# A minibinder along the strands of a streptococcal DUF1934 protein

The binder covered a surface built mostly from β-strands on the DUF1934 domain-containing protein of Streptococcus sp. DD12. This surface offered backbone groups for strand pairing, beside a hydrophobic patch bordered by polar residues.

Target sequence: MNTEIDVIEEVYQGEVVEKGATLYLRYRNQENEQVVLKGSDQEWVMSRFSRPKSIMRFSVEGLTQSFFVTHQGQLPIYIQTQSLVYEKNRSQVSMSYSLYLDAEGQEELAHYDLLVSWGNF

Starting binder, 68 residues: QKKKKKKGEIEIYLRIPFAFYPKKLPKERLKLAVEIHNAVLESFGLSYVYELVDGGKFKKKKKKKKKQ

The two are predicted to dock like this:
């Protein structure tokens, strides 16, 4: 099957805060909107503070639902997280996930391997 | 100590390898897949956008800064 593959890498100046078992990573994009990645061993949530707010939840316990604006309007998209490895001692978290148009997972639209690292590089 | 407040000057690195599966999609579905991909990138605040081009391929472009 034909597959279109690419990689995106970016570095941001940001902050890290830990509250209990939850880690919060905060940074701003080029439009000065705040992005927060927060999580623990079982779940990570990305929130972009825009109008409207954008939220993606990554959980290995089941599908999650996010809404995205398309030419067809605002559509529900289903996120299947296949793996989530949070290595606090290495200041990194990685997630493998796929996006589907339906909760039954009939056809995979795209797959992502996300790595997030933080520190003084 | 219960709460640590680190200095705001840390670096946060994101690396996102991804794959599309465009081969068997009709053009309308492929357009939707690229739109959703761009929405994901925007959700993470990333600086790139992808455009669908002839033959079901895509082109990566750097987003332009908004005017003030």
């Amino acid at each position: 099957m034909n597959t279109e593959i690419d990689v995106i890498e970016e570095v941001y100046q940001g902050e890290v805060v830990e509250k209990g078992a939850t880690l919060y990573l905060r940074y701003r994009n080029q439009e000065n909107e705040q992005v927060v990645l927060k999580g623990s061993d079982q779940e990570w949530v990305m929130s972009r503070f825009s109008r409207p707010k954008s939220i993606m939840r990554f959980s290995v316990e089941g599908l999650t639902q996010s809404f995205f604006v398309t030419h067809q309007g605002q559509l529900p998209i289903y996120i299947q997280t296949q793996s989530l490895v949070y290595e606090k001692n290495r200041s990194q978290v990685s997630m493998s996930y796929s996006l589907y148009l339906d909760a039954e997972g009939q056809e995979e639209l795209a797959h992502y391997d996300l790595l997030v690292s933080w520190g003084n590089f | 100590q219960k709460k640590k407040k680190k200095k705001g000057e840390i670096e946060i690195y994101l690396r996102i390898p991804f794959a599309f599966y465009p081969k068997k999609l009709p053009k309308e579905r492929l357009k939707l897949a690229v739109e959703i991909h761009n929405a994901v990138l925007e959700s993470f605040g990333l600086s790139y956008v992808y455009e669908l081009v002839d033959g079901g391929k895509f082109k990566k472009k750097k987003k332009k800064k908004k005017k003030q």

All structures and binding effects described here were computed, not measured. At the start, the binder's long first strand paired with target Glu4 to Gly14 on one side and His111 to Gly119 on the other, while its helix lay across target Met46, Phe68 and Tyr112. Each variant was made from, and compared with, the best design so far, called the reference. Mutations always refer to the binder.

## The long strand and its leading tail

R15P ranked about level with the reference. Binder Arg15 had formed a salt bridge with target Glu9 and a backbone hydrogen bond with Leu115. Proline, lacking both the charge and a backbone NH, made neither and rested against target Asp113. The pose shifted, and new backbone bonds to target Gly14 and Val16 may have compensated.

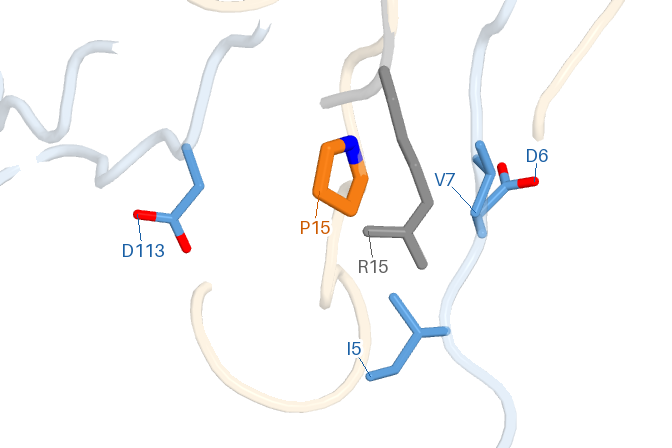
R15P near target Ile5, Asp6, Val7 and Asp113, with the old binder overlaid on the new pose, the old side chain gray, the new one orange and target residues blue. These views use one predicted model apiece and draw its polar contacts as dashes; the text goes by what most predictions agree on, which may be fewer bonds.

K3E+E11Q+Y21Q left predicted affinity essentially unchanged. Binder position 3 stayed out of steady contact, while Gln11 exchanged a hydrogen bond to target Gln13 for one to the backbone of Phe121. Binder Tyr21 had lain against target Thr3 and Glu108 to His111, whereas glutamine only grazed Thr3 and Leu109, suggesting that the ring was dispensable in this combination.

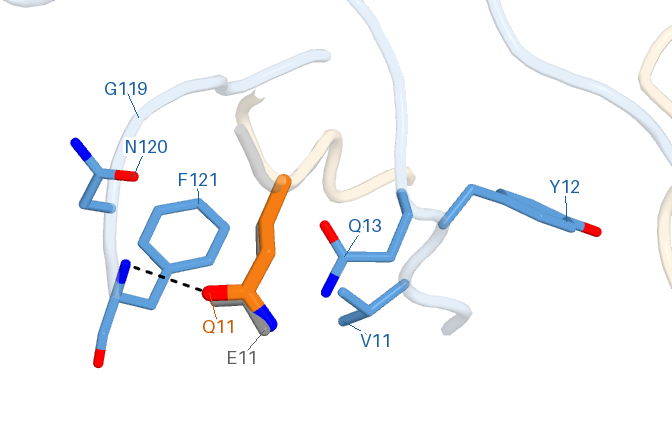
E11Q beside target Val11, Gln13, Gly119 and Phe121.

K2Q made no appreciable difference to the ranking. Neither lysine nor glutamine at this tail position held a lasting contact with the target.

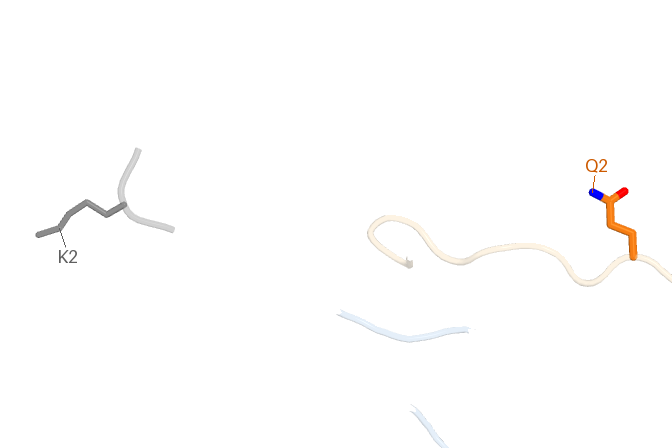
K2Q, with the old binder overlaid on the new pose and no target residue near enough to draw.

## The helix tip, strand pairing and far tail

With F44L, predicted affinity stayed about the same. At the end of the binder's helix, Phe44 had nestled among target Leu37, Met46, Met56, Phe58 and Leu114. Leucine kept Met46, Leu114 and the hydrogen bond from its backbone to target Tyr27, so a smaller hydrophobic side chain apparently sufficed.

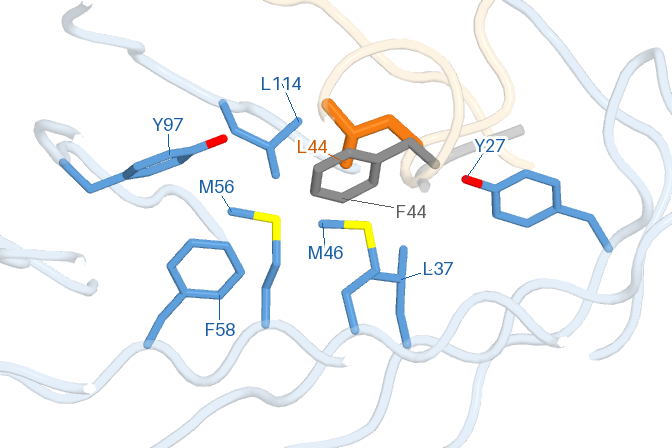
F44L among target Tyr27, Leu37, Met46, Met56, Phe58 and Leu114.

K7N ranked alongside the reference. This position, early in the binder's long strand, had no steady target partner before or after.

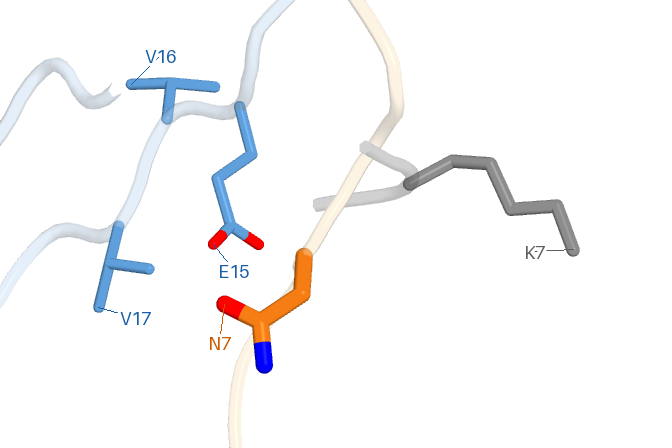
K7N near target Glu15, Val16 and Val17, with the old binder overlaid on the new pose.

I12V+I16K+Y21K produced little change in rank, although the strand slid along the target. The backbone partner of binder position 12 moved from target Tyr12 to Glu10, and that of position 16 from target Ile8 to Asp6. Binder Lys21 lost the tyrosine's contacts. Such a two-residue change in register, the alignment between paired strands, keeps side chains on the same face of a sheet.

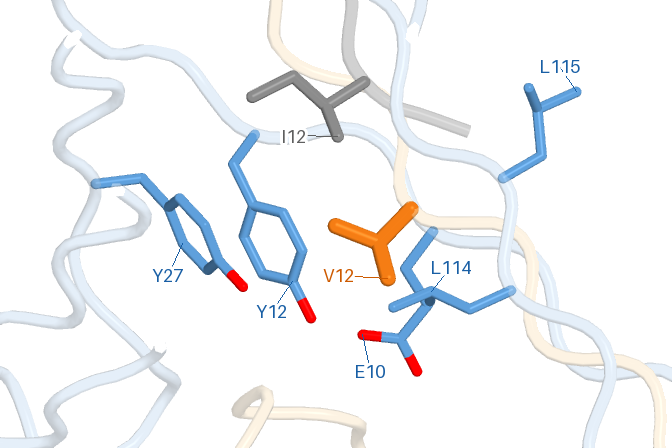
I12V near target Glu10, Tyr12 and Tyr27, with the old binder overlaid on the new pose.

After K66Q, predicted affinity was much as before. The lysine in the binder's far tail had made no steady contact, and glutamine merely brushed target Gln30 and Glu31.

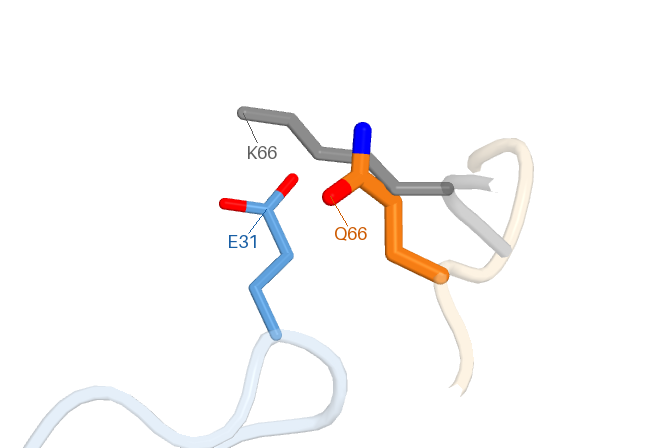
K66Q beside target Glu31.

## The strand and helix side by side

E11L+H37Q+F44L ranked roughly even with the reference. Binder Leu11 replaced the hydrogen bond to target Gln13 with a packing contact. In the helix, Gln37 preserved histidine's hydrogen bond to target Tyr112 without its packing, while binder Leu44 touched that tyrosine and target Met46.

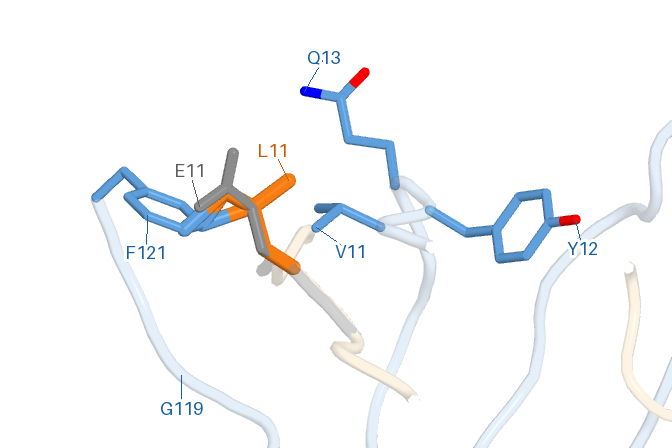
E11L beside target Val11, Gln13 and Phe121.

L32K lowered predicted affinity. Leu32 in the binder's helix had fitted against target Thr70, His71 and Leu75, and lysine retained only Leu75. Binder Lys31 also lost contact with target His71. This single mutation suggested that the site suited a branched hydrophobic side chain better than a flexible, charged one.

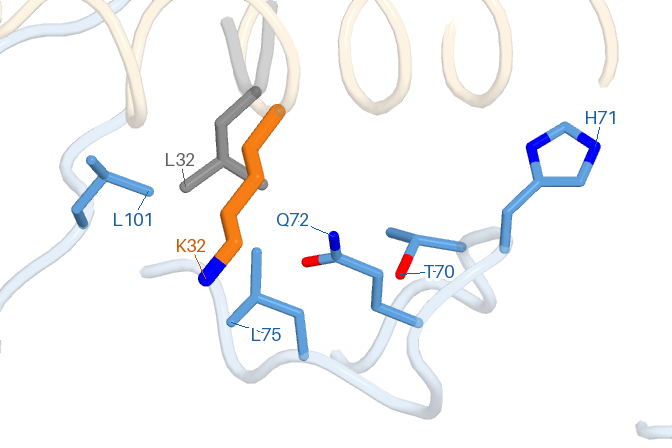
L32K among target Thr70, His71, Gln72, Leu75 and Leu101.

K7L left the ranking about where it was. Leucine reached target Glu15, where lysine had lacked a steady partner, but binder Phe18 lost contact with target Ile8, and binder Tyr21 with target Ala110 and His111. These changes may have cancelled out.

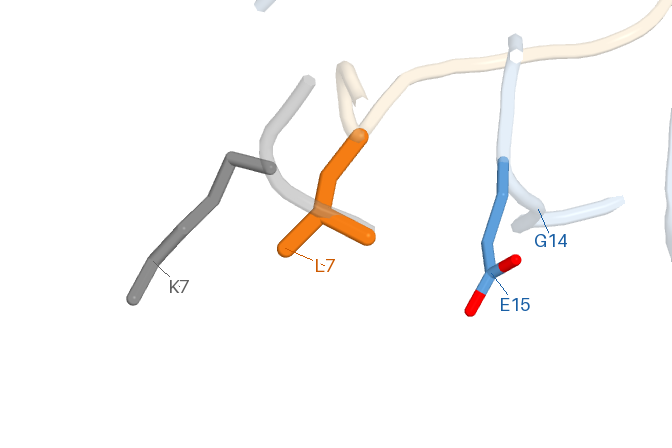
K7L next to target Gly14 and Glu15.

For K6N+Y13R+R29K, predicted affinity held about steady. Binder position 6 remained unengaged. Arg13 in the strand gave up tyrosine's hydrogen bond to target Glu9 but kept the backbone pairing with target Ser117. Lys29 in the helix conserved the positive charge and salt bridge to target Glu107, while losing contact with target Leu101. The starting design was still the reference.

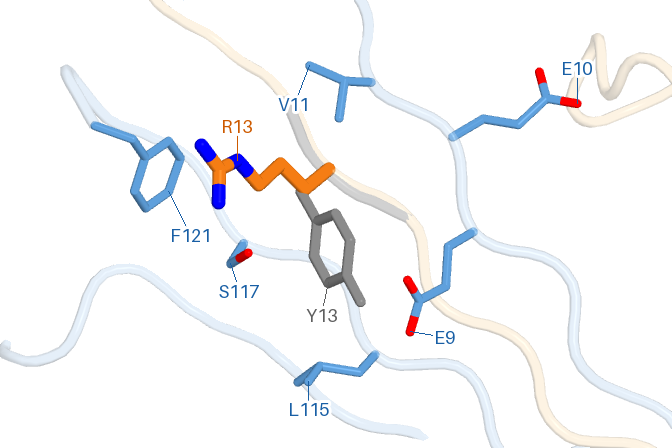
Y13R near target Glu9, Val11, Ser117 and Phe121.

## Along the target's first strand

E9G+E11V+I12V ranked higher and became the reference. Binder Glu9 had only skimmed the target, whereas Gly9 formed a backbone bond with target Gly119. The strand slid by two residues: binder Val11 paired with target Ser117 instead of Gly119, and binder Val12 with target Glu10 instead of Tyr12. Binder Lys5 gained a salt bridge to target Glu15, and binder Lys6 a backbone bond to target Val16.

Valine favors strands and glycine fits tight spaces, which may have suited this alignment. No mutation could be credited alone, however, and I12V had accompanied a similar slide earlier without a gain.

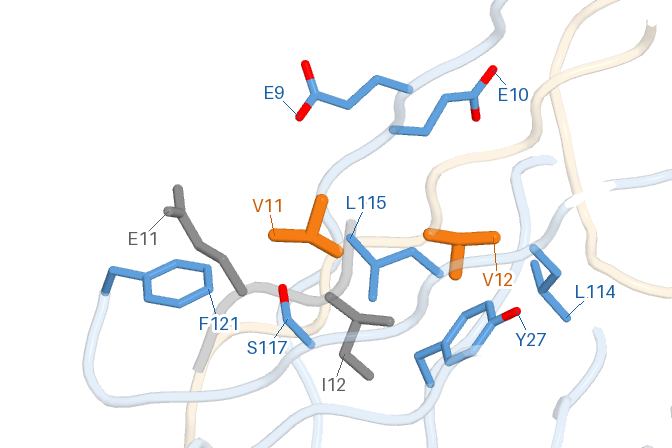
I12V and E11V near target Glu9, Glu10, Tyr27, Ser117 and Phe121, with the old binder overlaid on the new pose.

F18I raised predicted affinity and was carried forward with those three mutations. In the shifted strand, binder Phe18 had been left without steady contact. Isoleucine paired its backbone with target Glu4 and lay against Glu4 and Asp6, while binder Tyr21 gained a backbone bond to target Asn2. The β-branched side chain plausibly helped extend the pairing at this end of the strand.

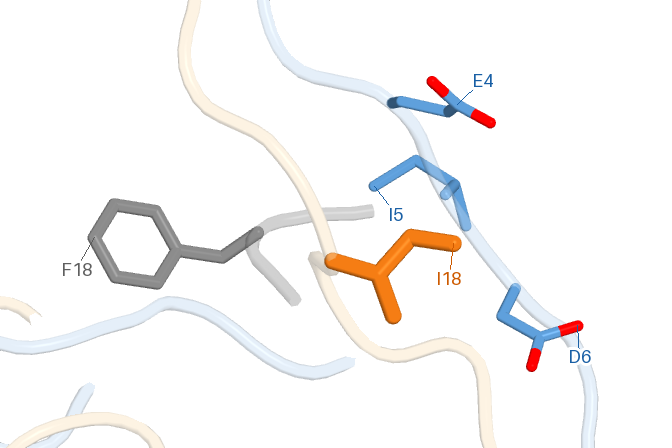
F18I beside target Glu4, Ile5 and Asp6, with the old binder overlaid on the new pose.

## The hydrophobic patch and its rim

K3R+G9A+L14F ranked far lower than the reference. Binder Lys3 had touched target Lys19, whereas arginine sat near the like charge of target Arg26. Binder Ala9 kept glycine's backbone bond, and Phe14 kept leucine's contacts with target Ile8, Tyr112 and Leu114. Farther along the strand, contacts with target Thr3, Glu4 and Asp6 were lost. Repulsion or added bulk may have contributed, but the contacts did not clearly explain so large a drop.

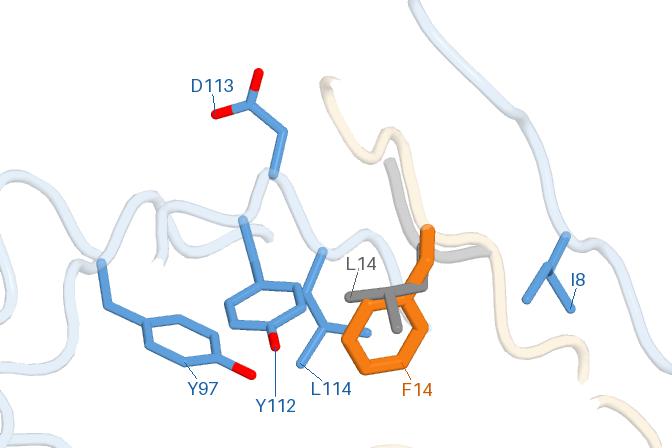
L14F among target Ile8, Tyr97, Tyr112 and Leu114.

Predicted affinity was lower with K2E+E28F+L32R. Binder position 2 lost only glancing contacts, but Phe28 could not reproduce glutamate's hydrogen bonds to target His71 and Gln72. Binder Leu32 had contacted target Thr70, Leu75, Leu101 and Leu109, and arginine kept only Leu101. This agreed with L32K, although the effects here could not be separated.

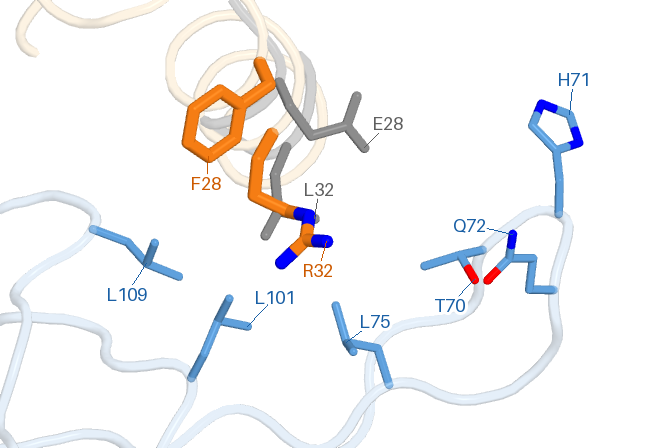
L32R and E28F near target Thr70, His71, Gln72, Leu75, Leu101 and Leu109.

K6W+E28K+F44Y ranked lower. Binder Trp6 kept its backbone bond and added packing against target Val16 and Trp118 to Asn120. Binder Lys28 lost the hydrogen bonds to target His71 and Gln72. Binder Tyr44 gained one to target Tyr97 but lost contact with Phe58. Losing the glutamate, or placing a hydroxyl in a largely nonpolar pocket, may have outweighed the new contacts.

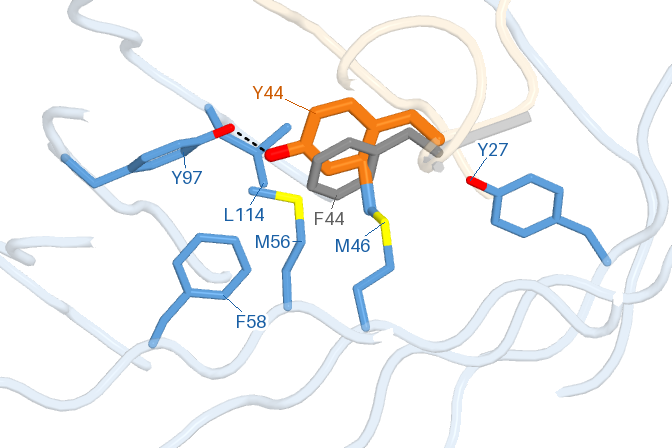
F44Y among target Tyr27, Met46, Phe58, Tyr97 and Leu114.

## The whole interface

The best design carried E9G+E11V+I12V+F18I. It ranked far higher than the start, and its interface was predicted with confidence.

Final binder: QKKKKKKGGIVVYLRIPIAFYPKKLPKERLKLAVEIHNAVLESFGLSYVYELVDGGKFKKKKKKKKKQ

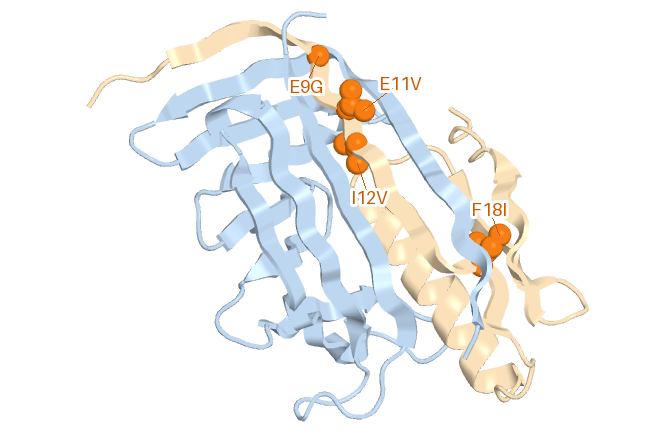
The final complex, with the target pale blue, the binder pale orange and side chains that differ from the start as orange spheres.

The predictions favored a long binder strand paired with the target from Asn2 to Glu18, and on its other edge from Asp113 to Gly119. The preferred strand combined Gly9, Val11 and Val12 with β-branched Ile18, the only gain traced to a single mutation. Binder Ile10, Val12, Leu14 and Ile16 supplied aliphatic side chains to a surface that included target Tyr27, Tyr112 and Leu114.

On the binder's helix, the favored design placed hydrophobic Leu32, Ile36, Val40 and Phe44 against the target, with leucine tolerated at position 44 in the starting design. Binder Glu28 and Glu35 hydrogen-bonded to the target loop around His71, and a positive residue at binder position 29 met target Glu107. Single mutations in the tails made little difference.

The predictions argued most directly against a positive charge at binder position 32. With less certainty, because the mutations came in groups, they also disfavored replacing binder Glu28, and combining arginine at position 3 with larger side chains at positions 9 and 14.